Binding a Polynucleobacter VOC domain-containing protein with a nanobody

The surface covered by this nanobody runs from the end of a helix, through a loop, and onto neighbouring strands and loops of its target, a VOC domain-containing protein from Polynucleobacter. All structures and binding outcomes here are computed predictions, with no experiment behind them.

Target sequence: MTKIQTHLPPEAIQLSHMGIFVNNIAVMSNYYQEVLDFRITDKGQLADVQLVFLSRNPLEHHQIVMATGRPATIDFCVVNQISFRVPNLEYLRLFQARAMSHPDTKDCVSICHGNALSIYLRDPENNRVEIFIDTPWYCEQPVREPIDLNLPDDEVMAKALASAQSRPGFCSREDWLKKMNQLMGL

Starting binder: QVQLVESGGGLVQAGGSLRLSCAASRRLDDLSFMAWFRQAPGKEREFVAKIWMQPVVTTYGDSVKGRFTISRDKGKNTVYLQMDSLKPEDTAVYYCAAYESGDWGGPDYGRDYWGQGTQVTVSS

Folding the sequences together gives this model.
């Protein structure tokens, strides 16, 4: 028998959820409900640590678990960002408006990557959160260009196309996905 | 380093108006937002109003919506809080705050800056 199985199917393991420590679980859980429309699905306690479980997916007991006990001396985020995909530009604008209207949002910027359109925000405890859509294109990164998401759709998409075309490896997202299937042995 | 200097506080009768000013030592466009908070004796600090610099978006605390207006003058690097229909419950020290973003893509948080506060007293 060869010892090599070339690839497992992609669904053999999938990212399900993550846990974060928080200083103020009421403020943090409320923020994720009010800005990102999460629901609290359950609560718990481990000794003096309180837990709140949040999800937007009915098939997942939680996508995020918050636990009290974030050290007050931590001024650095080890996890660079938490990223959420939305279906289209209108939802991207919706979440931009929700974040910017919330008093506890610490930062909110809109960025074009050519292959994606994003907002980046800082939650009440300064964790970086990205909310994004894919564009119809691929380009080599990095591309980080400010963009006004509230321009007409065709103008926003024209800016994303121009950014992608200016980079090596420009192609349609469809062609890029063929390369990704190949990479994964599919 | 950002210095914030509040002015315009004072004593006013209920139903009256005041305008607070907060002058920043840096260009407003170098900041993410500026904001007003207030703190009455024995109470926790309360959010009052925020103005984002790009795009320009304003947000208000529930207790002041419809009565207070935040605005800016880029030429003077100053943010204003117009307070109308004042109530005794608005009595507090009002603090100006500003947030400067950290390096994008880096691990650093941004930085908060706070003014020294200005007293607003609303008599009945």
């Amino acid at each position: 028998m060869t010892k090599i199985q070339t690839h497992l199917p992609p669904e053999a393991i999938q990212l399900s959820h993550m846990g974060i420590f928080v200083n103020n679980i009421a403020v943090m859980s409320n923020y994720y409900q009010e800005v990102l429309d999460f629901r609290i699905t359950d609560k718990g306690q481990l000794a003096d640590v309180q837990l709140v479980f949040l999800s937007r997916n009915p098939l997942e007991h939680h996508q995020i678990v918050m636990a009290t006990g974030r050290p007050a001396t931590i001024d650095f985020c080890v996890v660079n960002q938490i990223s959420f995909r939305v279906p289209n530009l209108e939802y991207l604008r919706l979440f931009q408006a929700r974040a910017m209207s919330h008093p506890d949002t610490k930062d909110c910027v809109s960025i074009c990557h050519g292959n994606a359109l994003s907002i980046y925000l800082r939650d009440p405890e300064n964790n970086r959160v990205e909310i994004f859509i894919d564009t119809p294109w691929y380009c080599e990164q990095p591309v980080r260009e400010p963009i006004d998401l509230n321009l007409p759709d065709d103008e926003v998409m024209a800016k994303a196309l121009a950014s992608a075309q200016s980079r090596p490896g420009f192609c349609s997202r469809e062609d890029w996905l063929k390369k990704m299937n190949q990479l994964m042995g599919l | 380093q950002v210095q914030l200097v509040e002015s315009g506080g004072g004593l006013v009768q209920a139903g009256g108006s005041l305008r607070l000013s907060c002058a920043a030592s840096r260009r407003l466009d170098d900041l993410s937002f500026m904001a007003w908070f207030r703190q009455a004796p024995g109470k926790e600090r309360e959010f009052v109003a925020k103005i984002w610099m790009q795009p320009v978006v304003t947000t208000y605390g529930d207790s002041v919506k419809g009565r207070f207006t935040i605005s800016r003058d880029k030429g003077k690097n100053t943010v204003y809080l117009q307070m109308d229909s004042l109530k005794p419950e608005d009595t507090a020290v009002y603090y100006c705050a500003a947030y400067e973003s950290g390096d994008w893509g880096g691990p650093d948080y941004g930085r908060d800056y706070w003014g020294q506060g200005t007293q607003v007293t609303v008599s009945s």

Numbering is sequential along each chain and follows no antibody scheme. Target residues are marked as such; all others are the binder's. Each round modifies the running best, initially the starting binder, and only improvements carry forward.

1. Q: Will the target be bound less tightly after Y99Q? A: Yes, far less tightly, by prediction. Tyr99 in CDR3 rests against target Lys106 and Asp107 and hydrogen-bonds to target Asn126. With glutamine, no reliable binding arrangement emerges, suggesting that this design depends on the ring's support.

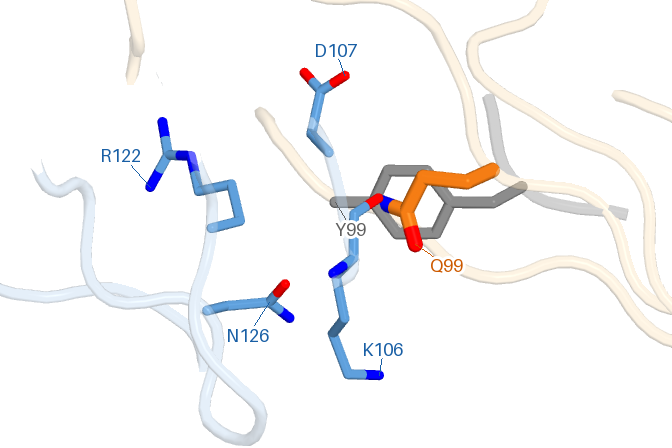
Y99Q beside target Lys106, Asp107 and Asn126, with the old side chain gray, the new orange and target residues blue. In every panel, a dashed line is a polar contact in that particular model; the text counts only contacts that most of the models share.

2. Q: Is P55V better, worse or the same as the running best? A: About the same in predicted binding. Pro55 in CDR2 lies against target Met100, which valine only grazes. Ser32 gains a hydrogen bond to the backbone of target Lys106, while Trp104 leaves target Val109.

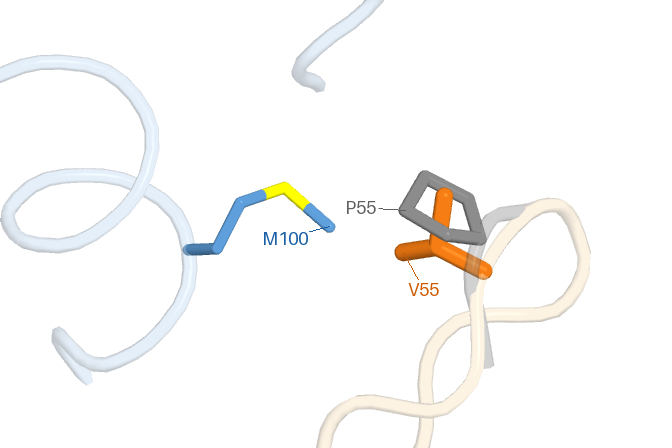
P55V beside target Met100.

3. Q: Would T59S likely compromise the binder's hold? A: Unlikely; the modelled hold stays about the same. Serine keeps this CDR2 position against target Ser101 but loses threonine's hydrogen bond to the backbone of target Met100, which therefore seems dispensable.

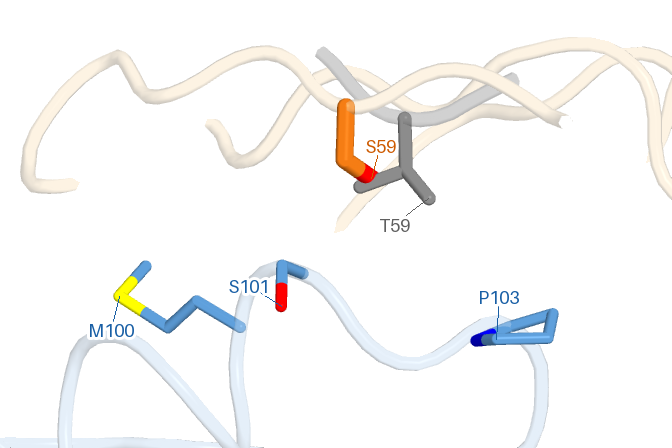
T59S beside target Met100, Ser101 and Pro103.

4. Q: Imagine the running best with S32G/S101L. How would its affinity compare? A: Predicted affinity is lower. Ser32 in CDR1 and Ser101 in CDR3 hydrogen-bond to target Asp107. Glycine makes no lasting contact, and leucine only brushes that aspartate. Depriving the carboxylate of hydroxyl partners may be the cost, but neither replacement is tested alone.

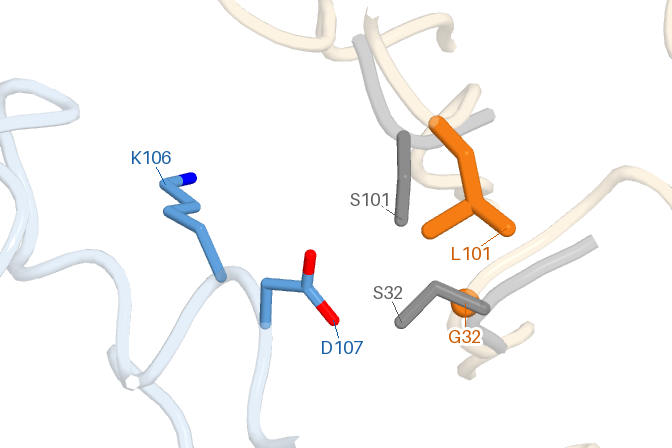
S32G/S101L beside target Lys106 and Asp107.

5. Q: Frankly, is T59F bad news for binding? A: No, the prediction is neutral. Phenylalanine trades threonine's hydrogen bond for packing against target Met100 and Ser101, while Val57 loses touch with that methionine. The helix end apparently accommodates a larger neighbour.

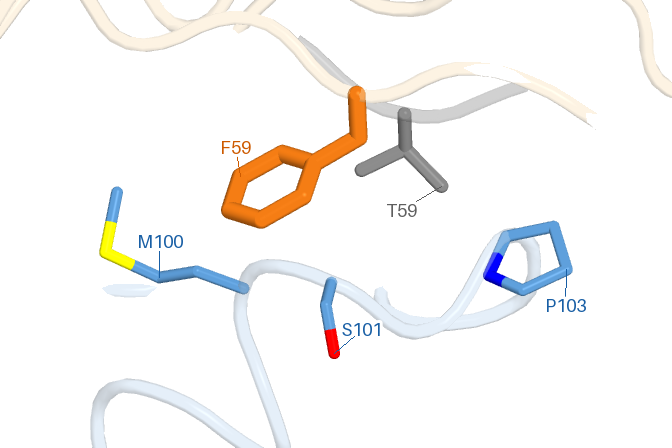
T59F beside target Met100, Ser101 and Pro103.

6. Q: Will the target be bound less tightly after D112E? A: No, about equally tightly, as computed. Asp112 in CDR3 forms a salt bridge with target Lys106, whereas the longer glutamate finds no stable partner. The bridge appears to be optional here.

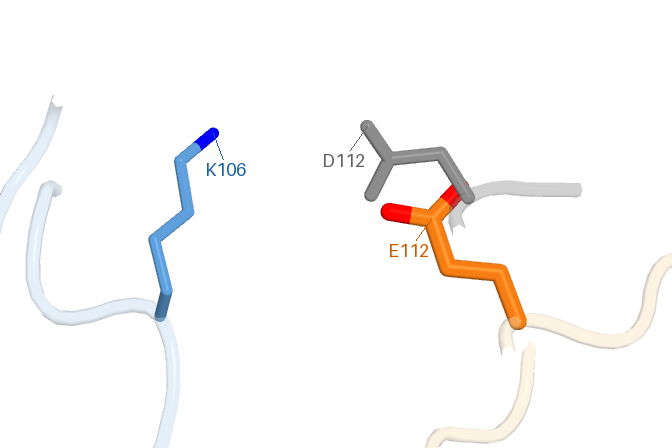
D112E beside target Lys106.

7. Q: Is P55A/G106D better, worse or the same for binding? A: Much the same, by prediction. Alanine still meets target Met100, but aspartate in CDR3 loses Gly106's backbone hydrogen bond to target Arg128. Phe33 and Phe47 also lose their packing, perhaps offset by Gln54 reaching target Val109 and Ser110.

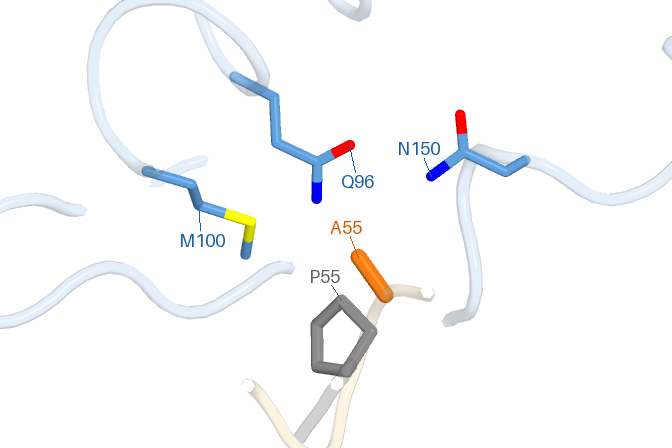
P55A beside target Gln96, Met100 and Asn150.

8. Q: Would K50R/W52V likely compromise the hold? A: Yes, the predicted loss is large. In CDR2, Lys50 hydrogen-bonds to the backbone of target Pro103 and Thr105, while Trp52 spans target Met100, Thr105, Asp107 and Cys108. The variant cannot be placed reliably. Valine may be too small or arginine too bulky; their effects are not separated.

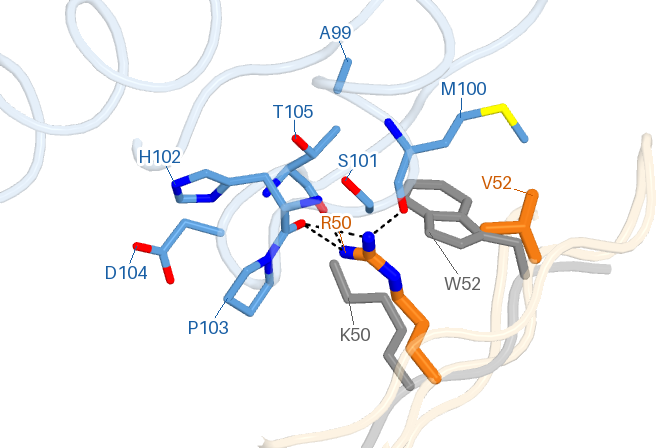
K50R/W52V beside the target stretch from Ala99 to Thr105.

9. Q: Imagine a version differing only by S101W/Y109K. How would its affinity compare? A: Computed affinity is lower. Tryptophan replaces serine's hydrogen bond to target Asp107 with packing. In CDR3, lysine exchanges Tyr109's contacts with target Phe76, Cys77 and Asn126 for a salt bridge to target Asp75, and Asp112 loses its own bridge. The gains apparently fail to cover the losses.

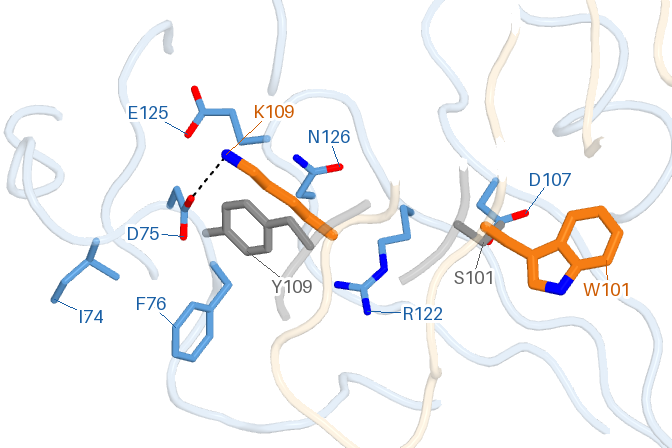
S101W/Y109K beside target Asp75, Phe76, Asp107 and Asn126.

10. Q: Is Y99E/P107F bad news for binding? A: Yes, predicted binding suffers greatly. Tyr99's ring goes, as does the CDR3 proline lying against target Phe76, and no dependable complex results. Glutamate near target Asp107 could be repelled, though phenylalanine could also disturb the loop.

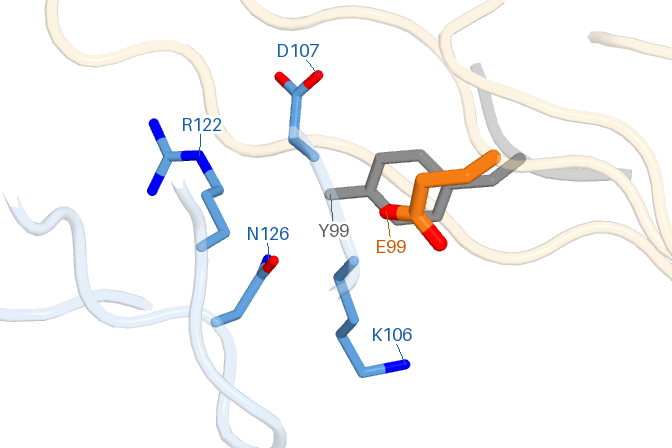
Y99E beside target Lys106, Asp107, Arg122 and Asn126.

11. Q: Will the target be bound less tightly after Y99S/Y109E? A: Yes, far less tightly, as modelled. Tyr99 covers target Lys106 and Asp107, and Tyr109 covers target Phe76 and Cys77. Without them the binder's placement is uncertain, plausibly because the smaller polar replacements offer too little packing surface in this design.

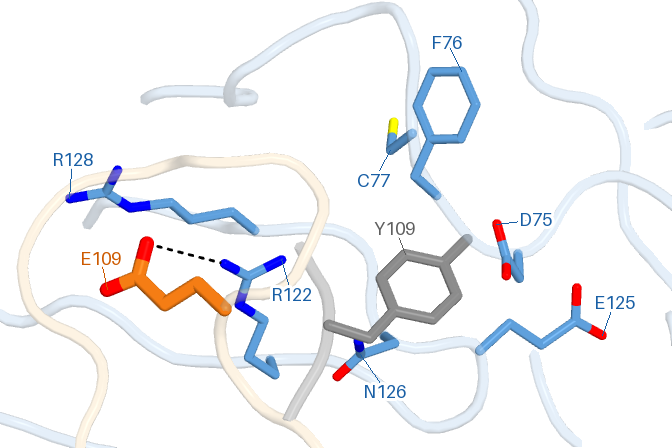
Y109E beside target Asp75, Phe76, Cys77 and Asn126.

12. Q: Is F33L/Y99W better, worse or the same? A: Far worse in predicted binding. Phe33 in CDR1 and Tyr99 both lean on target Lys106, and the variant finds no convincing fit. An aromatic ring at position 99 seems insufficient, at least alongside Leu33.

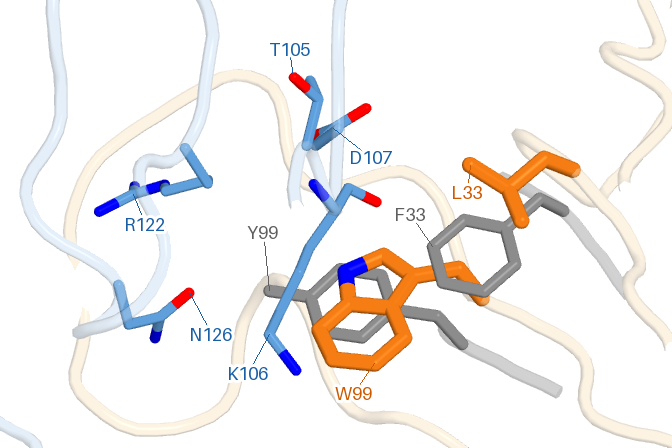
F33L/Y99W beside target Lys106, Asp107 and Asn126.

13. Q: Would D108R likely compromise the hold? A: Unlikely; the hold is predicted to tighten, and this becomes the running best. Asp108 in CDR3 only skims target Arg122. Arginine forms a salt bridge with target Asp75 and lies against target Phe76, suiting an acid next to an aromatic ring. The surrounding loop probably helps too: the backbones of Gly105 and Pro107 now hydrogen-bond to target Asn80 and Cys77, respectively, and Tyr109 reaches target Ile74.

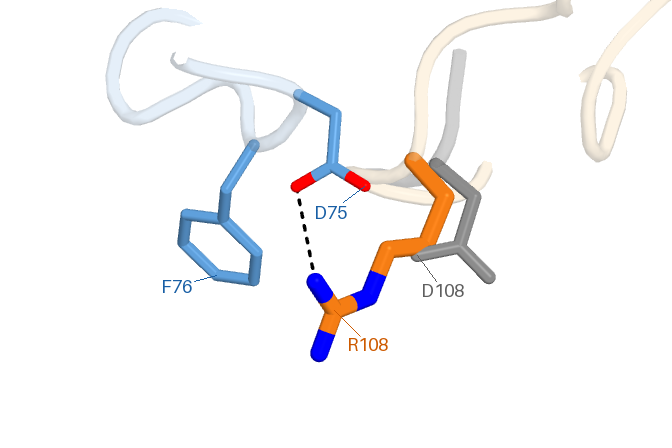
D108R beside target Asp75 and Phe76.

14. Q: Imagine adding only Y109F to the running best. How would its affinity compare? A: Predicted affinity is roughly unchanged. Removing the hydroxyl costs the contact with target Arg70, but the ring still lies along target Ile74 to Cys77 and Asn126. The hydroxyl seems to add little.

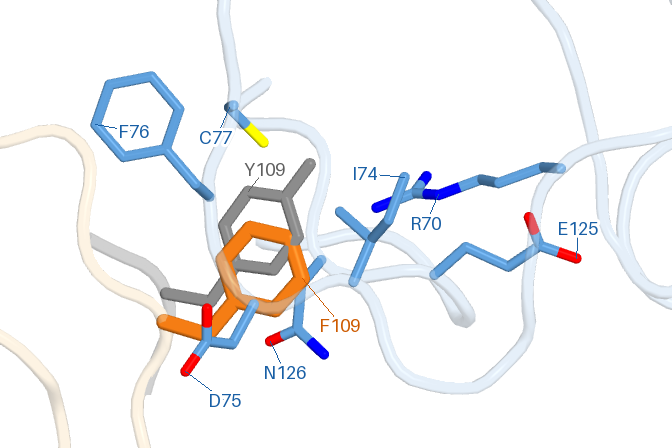
Y109F beside target Arg70, Ile74 to Cys77, and Asn126.

15. Q: Is P107L/R111Y bad news for binding? A: Yes, computed binding suffers. Leucine still touches target Phe76 but loses proline's backbone hydrogen bond with target Cys77, and Arg108 lets go of target Asp75 and Phe76. Position 111 in CDR3 has no lasting contact either way. Either replacement might reshape the loop.

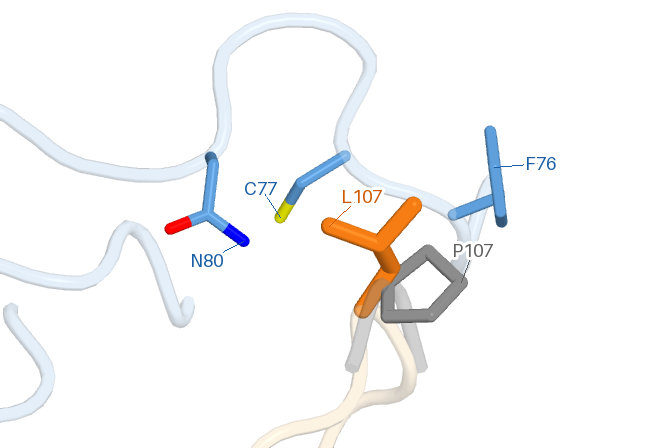
P107L beside target Phe76, Cys77 and Asn80.

16. Q: Will the target be bound less tightly after Y99Q, now with Arg108 present? A: No, about equally tightly, by prediction. Glutamine keeps contact with target Lys106 but not with target Asp107 or Asn126, while Gly106's backbone gains a hydrogen bond to target Arg128. The contrast with round 1 suggests that the anchoring brought by Arg108 reduces reliance on Tyr99. The running best retains tyrosine.

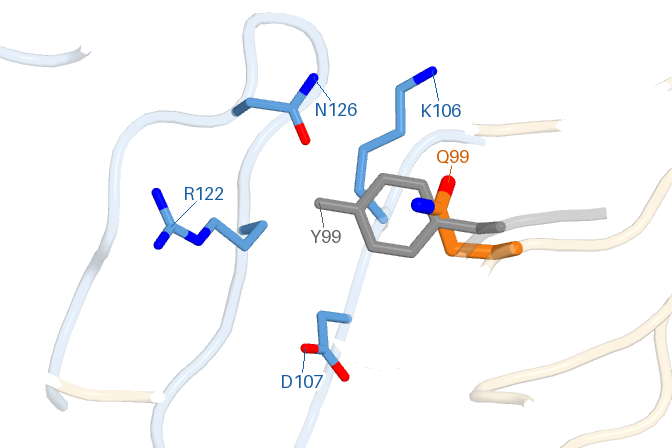
Y99Q beside target Lys106, Asp107, Arg122 and Asn126.

17. Q: Is F33L/P107N better, worse or the same? A: Worse in modelled binding. Leucine still meets target Lys106 and asparagine meets target Phe76, but the backbone bond with target Cys77 disappears. Lys50 also releases target Pro103, and Tyr99 loses its bond to target Asn126. A looser CDR3 is a possible cause, though Leu33 may contribute.

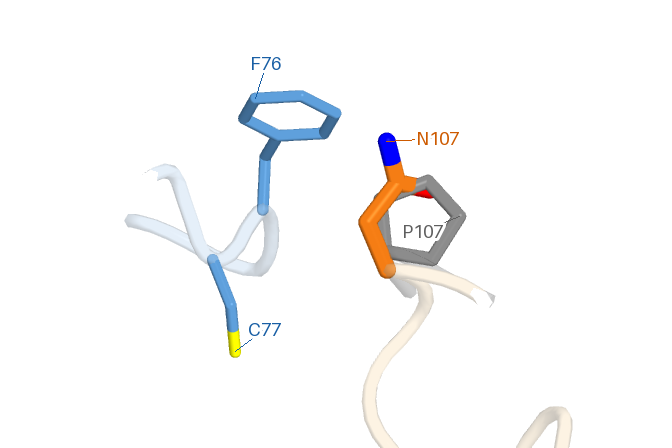
P107N beside target Phe76 and Cys77.

18. Q: Would S101K/Y109P likely compromise the hold? A: Unlikely; a tighter hold is expected, making this the running best. Lysine gives up serine's hydrogen bond to target Asp107 and gains no steady partner. Proline sits against target Arg122 and Asn126, abandoning tyrosine's contacts with target Arg70 and Ile74 to Cys77. These changes, mostly losses, do not explain the gain. Proline may stiffen the loop usefully, but neither replacement can be credited alone.

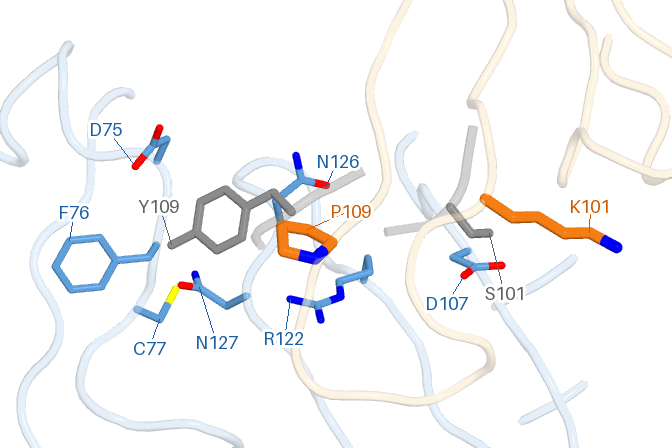
S101K/Y109P beside target Phe76, Asp107, Arg122 and Asn126.

The best design overall carries S101K/D108R/Y109P and is predicted to bind far better than the start, with moderate confidence in its interface.

Final binder: QVQLVESGGGLVQAGGSLRLSCAASRRLDDLSFMAWFRQAPGKEREFVAKIWMQPVVTTYGDSVKGRFTISRDKGKNTVYLQMDSLKPEDTAVYYCAAYEKGDWGGPRPGRDYWGQGTQVTVSS

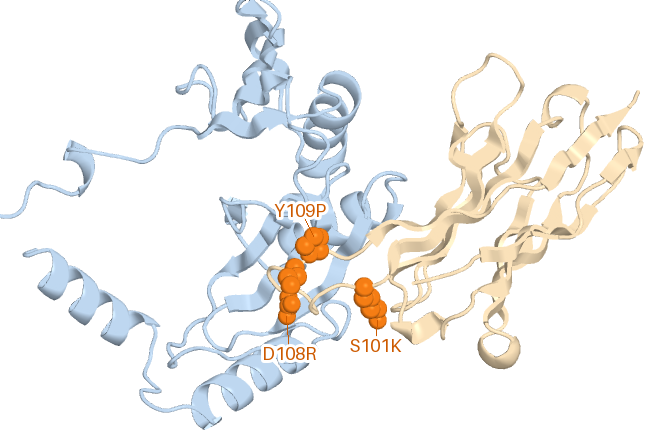
The final complex, with the target pale blue, the binder pale orange and the S101K/D108R/Y109P side chains as orange spheres.

For this target, the predictions favor keeping Lys50 and Trp52 together: an amine for the backbone of target His102, Pro103 and Thr105, and a broad ring between target Met100 and Cys108. Phe33 and Tyr99 supply aromatic packing around target Lys106, and Ser32 offers a hydroxyl to target Asp107.

In CDR3, they favor arginine over aspartate at 108, proline at 107, and Lys101 paired with Pro109. Arg108 reaches target Asp75 and Phe76 when introduced, although it is not among the final contacts. In the final complex, Trp104 lies across target Val109, Ile111 and Arg144 to Pro146, while the backbone from Gly105 to Pro107 engages target Arg122 and Arg128.

Positions 55, 59 and 112 tolerate the replacements tried, without predicted gain. The predictions argue against replacing Tyr99 when Arg108 is absent, against K50R/W52V, S32G/S101L and S101W/Y109K, and against every tested pair that removes Phe33 or Pro107.